How can a binder cover an oily patch while also satisfying the charges around it? This site on Autophagy-related protein 8C-like poses that problem, mixing aliphatic and aromatic side chains with lysines, arginines and aspartates. The binder is a nanobody.

Target sequence: MAKSSFKLEHPLERRQAEAARIREKYPDRIPVIVEKAERSDIPDIDKKKYLVPADLTVGQFVYVVRKRIKLSAEKAIFIFVKNILPPTAAMMSAIYEEHKDEDGFLYMTYSGENTFGSF

Starting nanobody: QVQLVESGGGLVQAGGSLRLSCAASGSTSDINAYGWYRQAPGKQRELVAAIIFETITEYADSVKGRFTISRGNAKNTVYLQMNSLSVEDTAVYYCAAKHDAVYTWWDPAEDVDYWGQGTQVTVSS

In silico complex, binder last:
Amino acid sequence: MAKSSFKLEHPLERRQAEAARIREKYPDRIPVIVEKAERSDIPDIDKKKYLVPADLTVGQFVYVVRKRIKLSAEKAIFIFVKNILPPTAAMMSAIYEEHKDEDGFLYMTYSGENTFGSF
Amino acid sequence: QVQLVESGGGLVQAGGSLRLSCAASGSTSDINAYGWYRQAPGKQRELVAAIIFETITEYADSVKGRFTISRGNAKNTVYLQMNSLSVEDTAVYYCAAKHDAVYTWWDPAEDVDYWGQGTQVTVSS
Repeated sequence: MAKSSFKLEHPLERRQAEAARIREKYPDRIPVIVEKAERSDIPDIDKKKYLVPADLTVGQFVYVVRKRIKLSAEKAIFIFVKNILPPTAAMMSAIYEEHKDEDGFLYMTYSGENTFGSF
Repeated sequence: QVQLVESGGGLVQAGGSLRLSCAASGSTSDINAYGWYRQAPGKQRELVAAIIFETITEYADSVKGRFTISRGNAKNTVYLQMNSLSVEDTAVYYCAAKHDAVYTWWDPAEDVDYWGQGTQVTVSS
């Protein structure tokens, strides 16, 4: 079971209620849960919950994650959605529409390795 | 350390316009988002407008089409052009700056790294 720690800490009904409320209050924002892939040596992120501007690209969001984990410029980072490496030019709103969870959050996993299926 | 100084507030008649300015100084190279917030008496401080990575803008529904946020050139200045003002726009307006281009909590005001002192906007009928 490669479960999100956010999902383990919060029951579905609560996650659904919170995502619905935040989407109603901030309809131009994307609620994202960011977690480290369990098998990666890349540094941990300090916070998991983000409201992301809808027009932000995946590449811009990767930049934000790099800064928050203080990853050195020569190190690679990959951010996945459901084992898919989304294009860096894609808008976060488009990724949300296609891949949002049943609870209303978008779950993303970062890793120092370009490996699919690692959980 | 970043310091934010607002100017341009004042008294204006309903239907009128004001332009607020925010001058940022100090270690501004790591600031990726600027914004304007406002707080009316007895209300919570609310986001009015934000400009992120110099190109992405966000607006509160109550000000869309009337207010425009923009950046100055190398002076690290942020502007809020406020048109068609009404008495409901009366508030203290605060300049805000963030290192991150995203928000880490449900109340975006809590994610602000630096606040200005605020400038009063009063709209008379």

Nothing here has been assayed; all structures and effects on binding are computed. Numbering runs sequentially along each chain and follows no antibody scheme. Each mutant is made from, and compared with, the current lead, initially the starting nanobody. A mutation is carried forward only where stated.

## Mutant 1: Tyr103→Ile

In CDR3, Tyr103 rests against the target's Arg29 and Leu51, hydrogen-bonding to the first and pairing backbones with the second. Is binding lower or higher after Tyr103→Ile?

Prediction: Lower. The mutant cannot be placed reliably on the target. Isoleucine probably cannot reproduce the way tyrosine's flat, polar-tipped ring meets arginine.

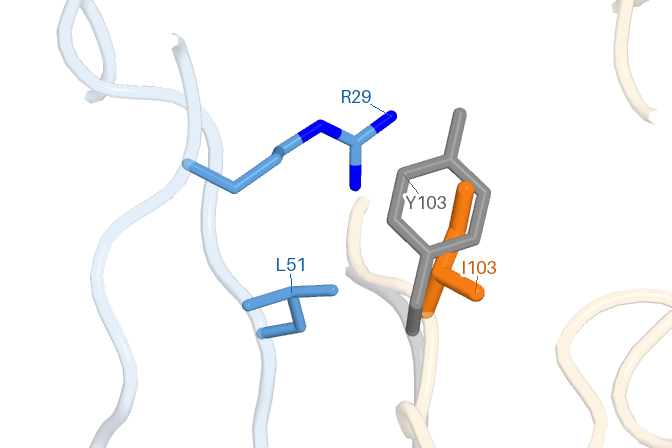
Tyr103→Ile beside target Arg29 and Leu51, with the old side chain gray, the new one orange and target residues blue. In every panel, a dashed line is a polar contact in that particular model; only those that persist from model to model count as bonds in the text.

## Mutant 2: Ala101→Val

Ala101 in CDR3 only grazes the target's Pro53 and Val64. Suppose Ala101→Val were present. Would the nanobody become a poorer binder?

Prediction: Yes, a poorer one. Valine meets target Leu56 and makes a backbone hydrogen bond to Arg29, while binder Trp105 reaches target Glu18. These added contacts do not explain the loss, though crowding might.

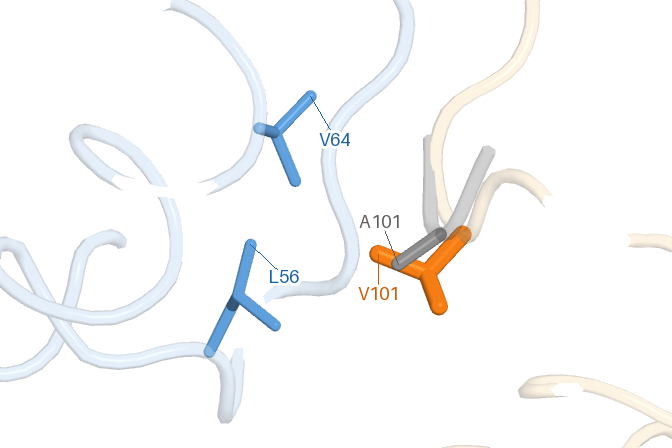
Ala101→Val with target Leu56 and Val64.

## Mutant 3: Phe53→Asn

Phe53 in CDR2 lies against the target's Leu56, Gln60 and Tyr63. What's the likely effect of Phe53→Asn?

Prediction: Likely a loss in binding. No dependable binding geometry emerges. A small polar amide is presumably poor cover for this largely nonpolar surface.

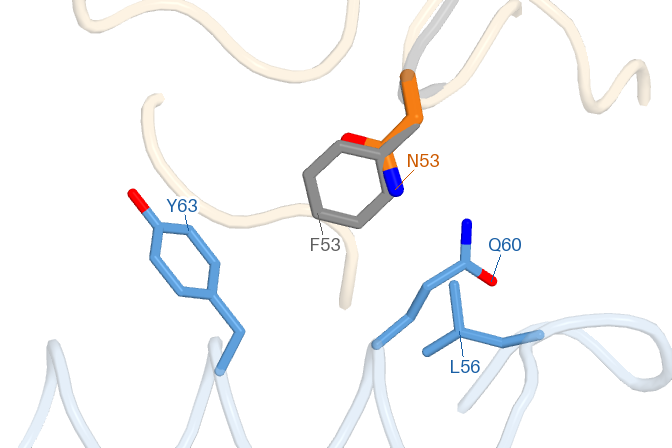
Phe53→Asn with target Leu56, Gln60 and Tyr63.

## Mutant 4: Ala101→Leu

The methyl group of binder Ala101 sits at the fringe of target Pro53 and Val64. Is binding lower or higher after Ala101→Leu?

Prediction: Much lower. The complex becomes uncertain. Leucine costs more than the smaller valine, suggesting that this lightly contacting position has little spare room.

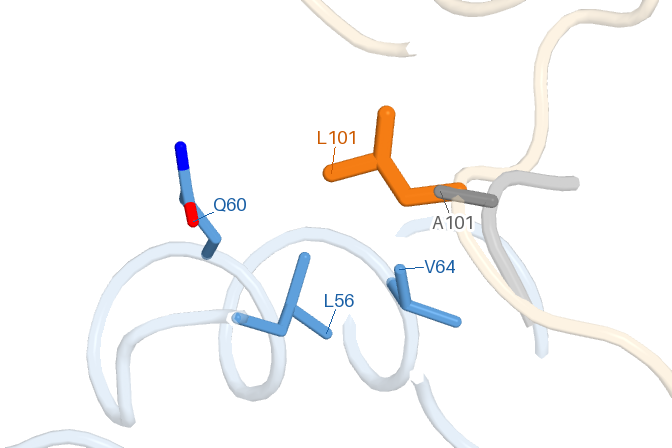
Ala101→Leu with target Leu56, Gln60 and Val64.

## Mutant 5: Trp105→Phe

Trp105 in CDR3 leans on the target's Lys49. Suppose Trp105→Phe were present. Would the nanobody become a poorer binder?

Prediction: No, a better one. This mutant becomes the current lead. The new ring only brushes target Leu51, so contacts do not account for the gain. A smaller aromatic group may be easier for the loop to accommodate.

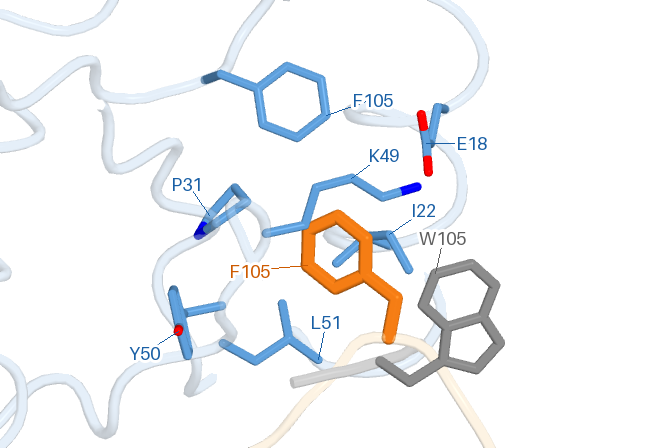
Binder Trp105→Phe with target Glu18, Ile22, Pro31, Lys49, Tyr50, Leu51 and the target's own Phe105.

## Mutant 6: Asn32→Asp

Asn32 in CDR1 makes only glancing contact with Tyr63 on a target helix. What's the likely effect of Asn32→Asp?

Prediction: Likely a gain in binding. The mutation joins Trp105→Phe in the current lead. Aspartate forms a salt bridge with target Lys67, which also gains backbone hydrogen bonds from binder Asp30 and His99, while binder Asp100 settles against target Arg68. Adding negative charge with little change in shape probably helps hold the lysine among these partners.

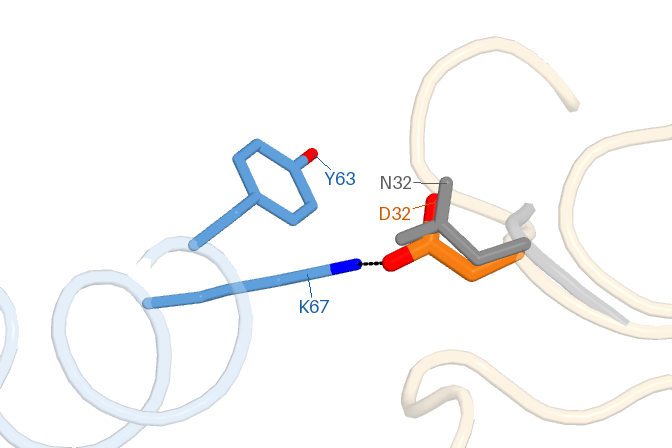
Asn32→Asp with target Tyr63 and Lys67.

## Mutant 7: Val102→Ser

Val102 in CDR3 nestles between a target strand and helix, among Tyr50, Val52, Phe61 and Val64. Is binding lower or higher after Val102→Ser?

Prediction: Much lower. The nanobody has no well-defined placement. Serine would likely underfill this hydrophobic pocket and bury a hydroxyl group that is better off in water.

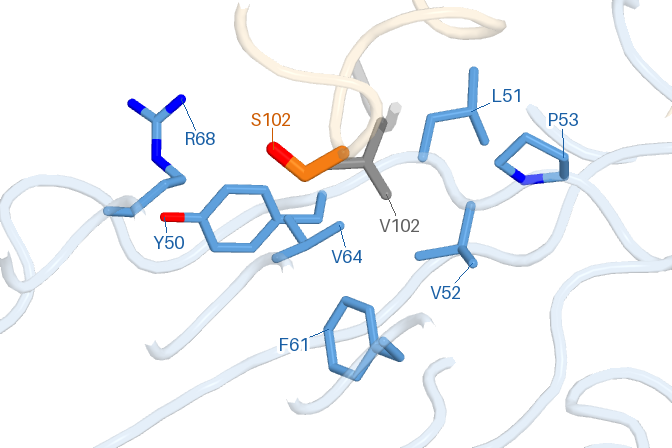
Val102→Ser overlaid on the earlier design's pose, near target Tyr50, Val52, Phe61 and Val64.

## Mutant 8: Val102→Ile

Binder Val102 meets the same four pocket residues with a short, branched side chain. Suppose Val102→Ile were present. Would the nanobody become a poorer binder?

Prediction: Yes, a poorer one. Isoleucine keeps those partners, and binder Asp100 now touches target Val64. No lost contact explains the result, but the extra carbon may strain a snug fit.

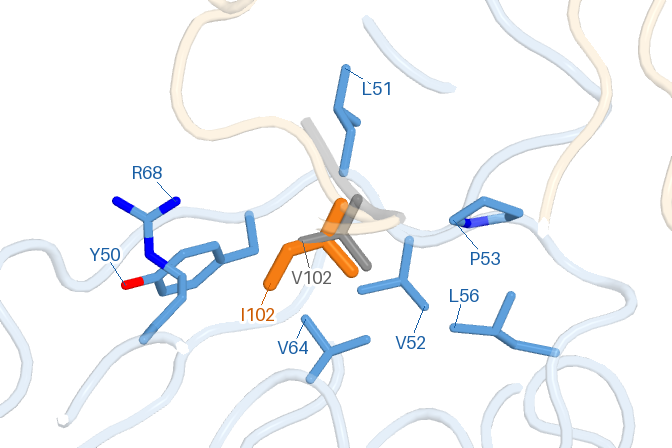
Val102→Ile with target Tyr50, Val52, Leu56 and Val64.

## Mutant 9: Val102→Pro

Binder Val102 fills its pocket right beside the backbone pairing of binder Tyr103 with target Leu51. What's the likely effect of Val102→Pro?

Prediction: Likely a large loss in binding. The modelled arrangement is too uncertain to read. Proline is nonpolar, but it restricts the backbone and lacks an amide hydrogen, which could disrupt the loop's alignment with the target strand.

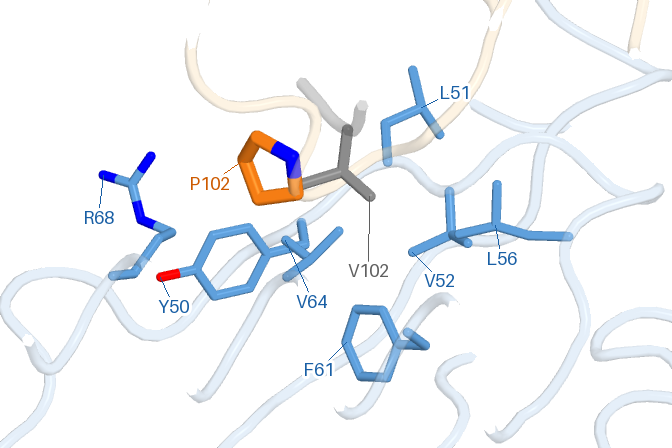
Val102→Pro overlaid on the earlier design's pose, near target Tyr50, Leu51, Val52 and Phe61.

## Mutant 10: Ile52→Asp

Ile52 in CDR2 sits against the target's Pro53. Is binding lower or higher after Ile52→Asp?

Prediction: Much lower. No trustworthy complex results. A proline ring offers nothing to compensate a charge, so stripping water from aspartate here is probably expensive.

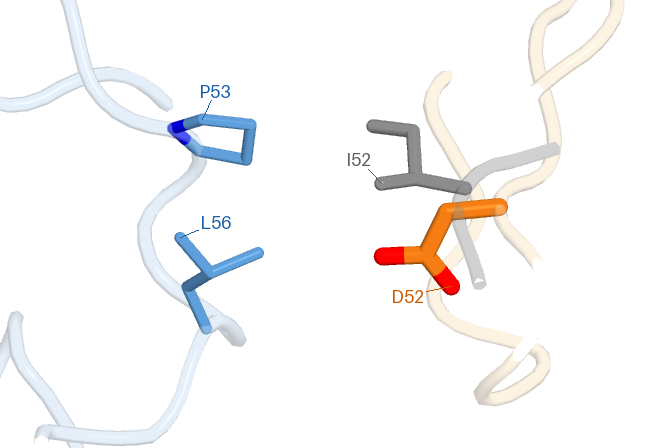
Ile52→Asp overlaid on the earlier design's pose, near target Pro53 and Leu56.

## Mutant 11: Tyr103→Arg

Binder Tyr103 lies along target Leu51 and hydrogen-bonds to target Arg29. Suppose Tyr103→Arg were present. Would the nanobody become a poorer binder?

Prediction: Yes, a far poorer one. Arginine keeps the packing and backbone pairing, but loses the hydrogen bond to Arg29 and brings a positive charge close to it. Repulsion plausibly explains why this loss is larger than with isoleucine.

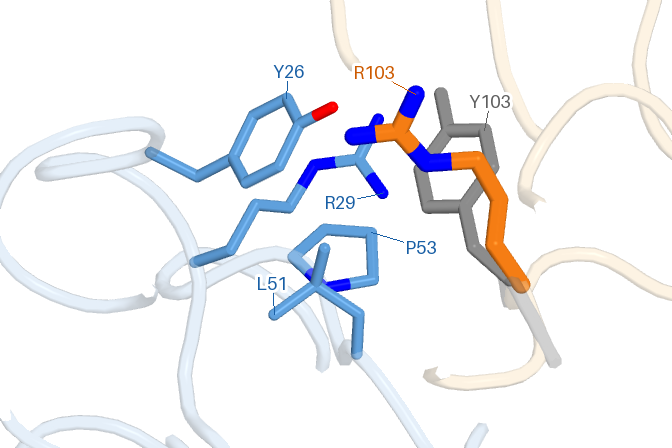
Tyr103→Arg with target Tyr26, Arg29, Leu51 and Pro53.

## Mutant 12: Glu58→His

Glu58 in CDR2 forms a salt bridge with the target's Arg29 and touches its Pro53. What's the likely effect of Glu58→His?

Prediction: Likely a large loss in binding. Where the mutant sits is unclear. Histidine is mostly neutral and cannot supply the negative charge that Arg29 appears to need.

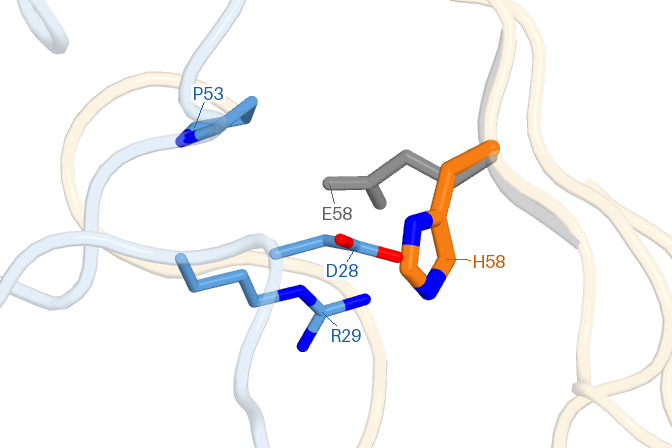
Glu58→His overlaid on the earlier design's pose, near target Asp28, Arg29 and Pro53.

## Mutant 13: Val102→Trp

Binder Val102 touches both aromatic and aliphatic target residues: Tyr50 and Phe61, Val52 and Val64. Is binding lower or higher after Val102→Trp?

Prediction: Much lower. No convincing fit is found. The indole is probably far too bulky for a pocket that disfavors even isoleucine.

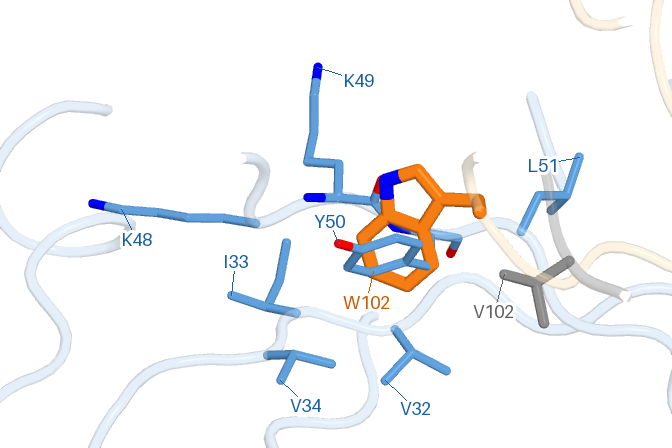
Val102→Trp overlaid on the earlier design's pose, with target Val32, Ile33, Val34 and Lys48 through Leu51.

## Mutant 14: Asp32→Glu

Binder Asp32 pairs its charge with target Lys67. Suppose Asp32→Glu were present. Would the nanobody become a poorer binder?

Prediction: Yes, a poorer one. Glutamate retains the salt bridge and also lies against the lysine, so the contacts leave the loss unexplained. Its longer, more flexible chain may cost more to hold still.

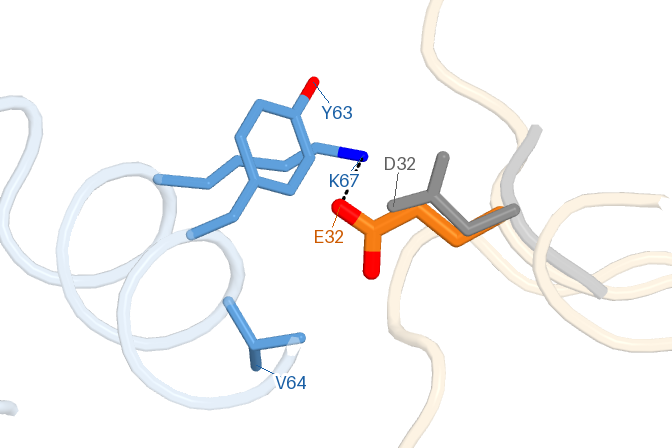
Asp32→Glu with target Tyr63, Val64 and Lys67.

## Mutant 15: Trp106→Gly

Trp106 in CDR3 lodges among the target's Glu18, Ile22, Lys49, Tyr50, Leu51 and Phe105. It hydrogen-bonds to Glu18 and makes a backbone hydrogen bond to target Tyr26. What's the likely effect of Trp106→Gly?

Prediction: Likely a gain in binding. The mutation is carried into the current lead. Glycine only skims Tyr26, and binder Tyr103 loses its packing against Leu51. However, binder Phe105 now occupies the pocket that tryptophan has vacated. Glycine's flexibility may let the loop seat this neighboring ring more comfortably.

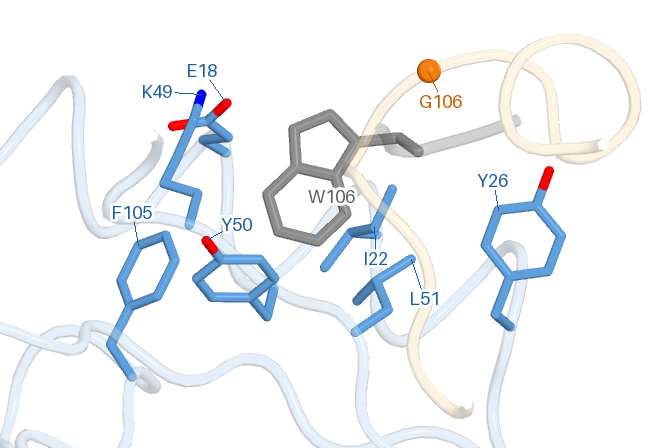
Trp106→Gly with target Glu18, Ile22, Tyr26, Lys49, Tyr50, Leu51 and Phe105.

## Mutant 16: Phe53→Leu

In the current lead, Phe53 covers Gln60, Tyr63 and Val64 on the target helix. Is binding lower or higher after Phe53→Leu?

Prediction: Neither; essentially the same. The current lead keeps phenylalanine. Leucine still meets Gln60 and Tyr63, binder Asp32 gains a hydrogen bond to Tyr63, and binder Thr104 loses contact with target Lys47. Given the asparagine result, nonpolar bulk seems to matter more here than aromaticity.

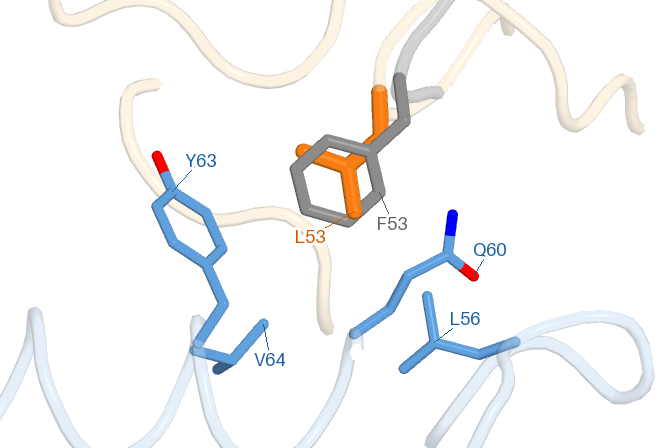
Phe53→Leu with target Leu56, Gln60, Tyr63 and Val64.

## Mutant 17: Thr104→Ala

Thr104 in CDR3 rests on Lys47 in a target loop. Suppose Thr104→Ala were present. Would the nanobody become a poorer binder?

Prediction: Yes, a poorer one. Alanine scarcely reaches target Lys47, Lys49 and Leu51, and binder Phe53 loses contact with target Val64. Threonine's branched side chain may both supply packing and help keep the loop extended.

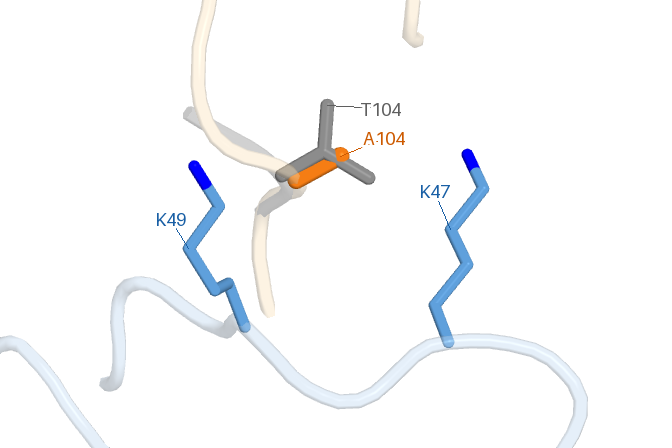
Thr104→Ala with target Lys47 and Lys49.

## What this target wants

The best design overall is Asn32→Asp/Trp105→Phe/Trp106→Gly. It is predicted to bind far better than the starting nanobody, with a confidently modelled interface.

Final nanobody: QVQLVESGGGLVQAGGSLRLSCAASGSTSDIDAYGWYRQAPGKQRELVAAIIFETITEYADSVKGRFTISRGNAKNTVYLQMNSLSVEDTAVYYCAAKHDAVYTFGDPAEDVDYWGQGTQVTVSS

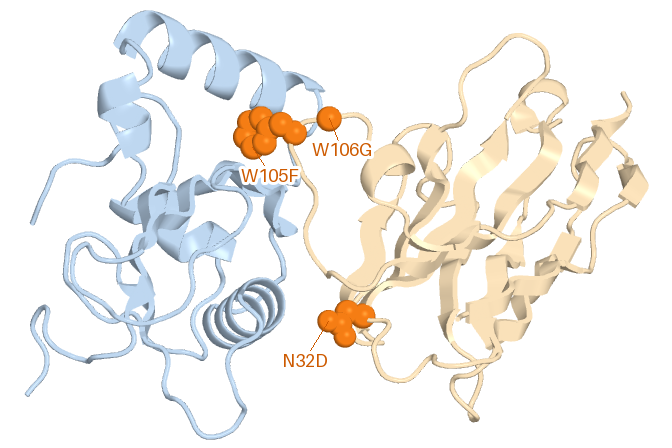
The whole final complex, with the target pale blue, the binder pale orange and side chains that differ from the start as orange spheres.

The predictions favor a CDR3 that follows the target strand around Leu51 and fills a pocket on either side, one with Val102 and the other with binder Phe105. Between them, Tyr103 pairs with the strand and engages target Arg29, while Thr104 meets target Lys47. Small residues, Ala101 and Gly106, are preferred on the flanks.

Around this core, they favor nonpolar side chains at binder positions 52 and 53, with leucine serving about as well as phenylalanine at 53. Acids suit the positions facing positive charges: binder Asp32 opposite Lys67, and binder Glu58 opposite Arg29. Salt bridges from binder Asp100 to Arg68 and binder Lys64 to Asp28 also appear, though no mutant tests them.

The predictions disfavor extra bulk at binder positions 101 and 102, serine or proline at 102, polar replacements at 52 and 53, a longer acid at 32, and positive charge beside target Arg29. They reward matching size and charge more consistently than adding contacts.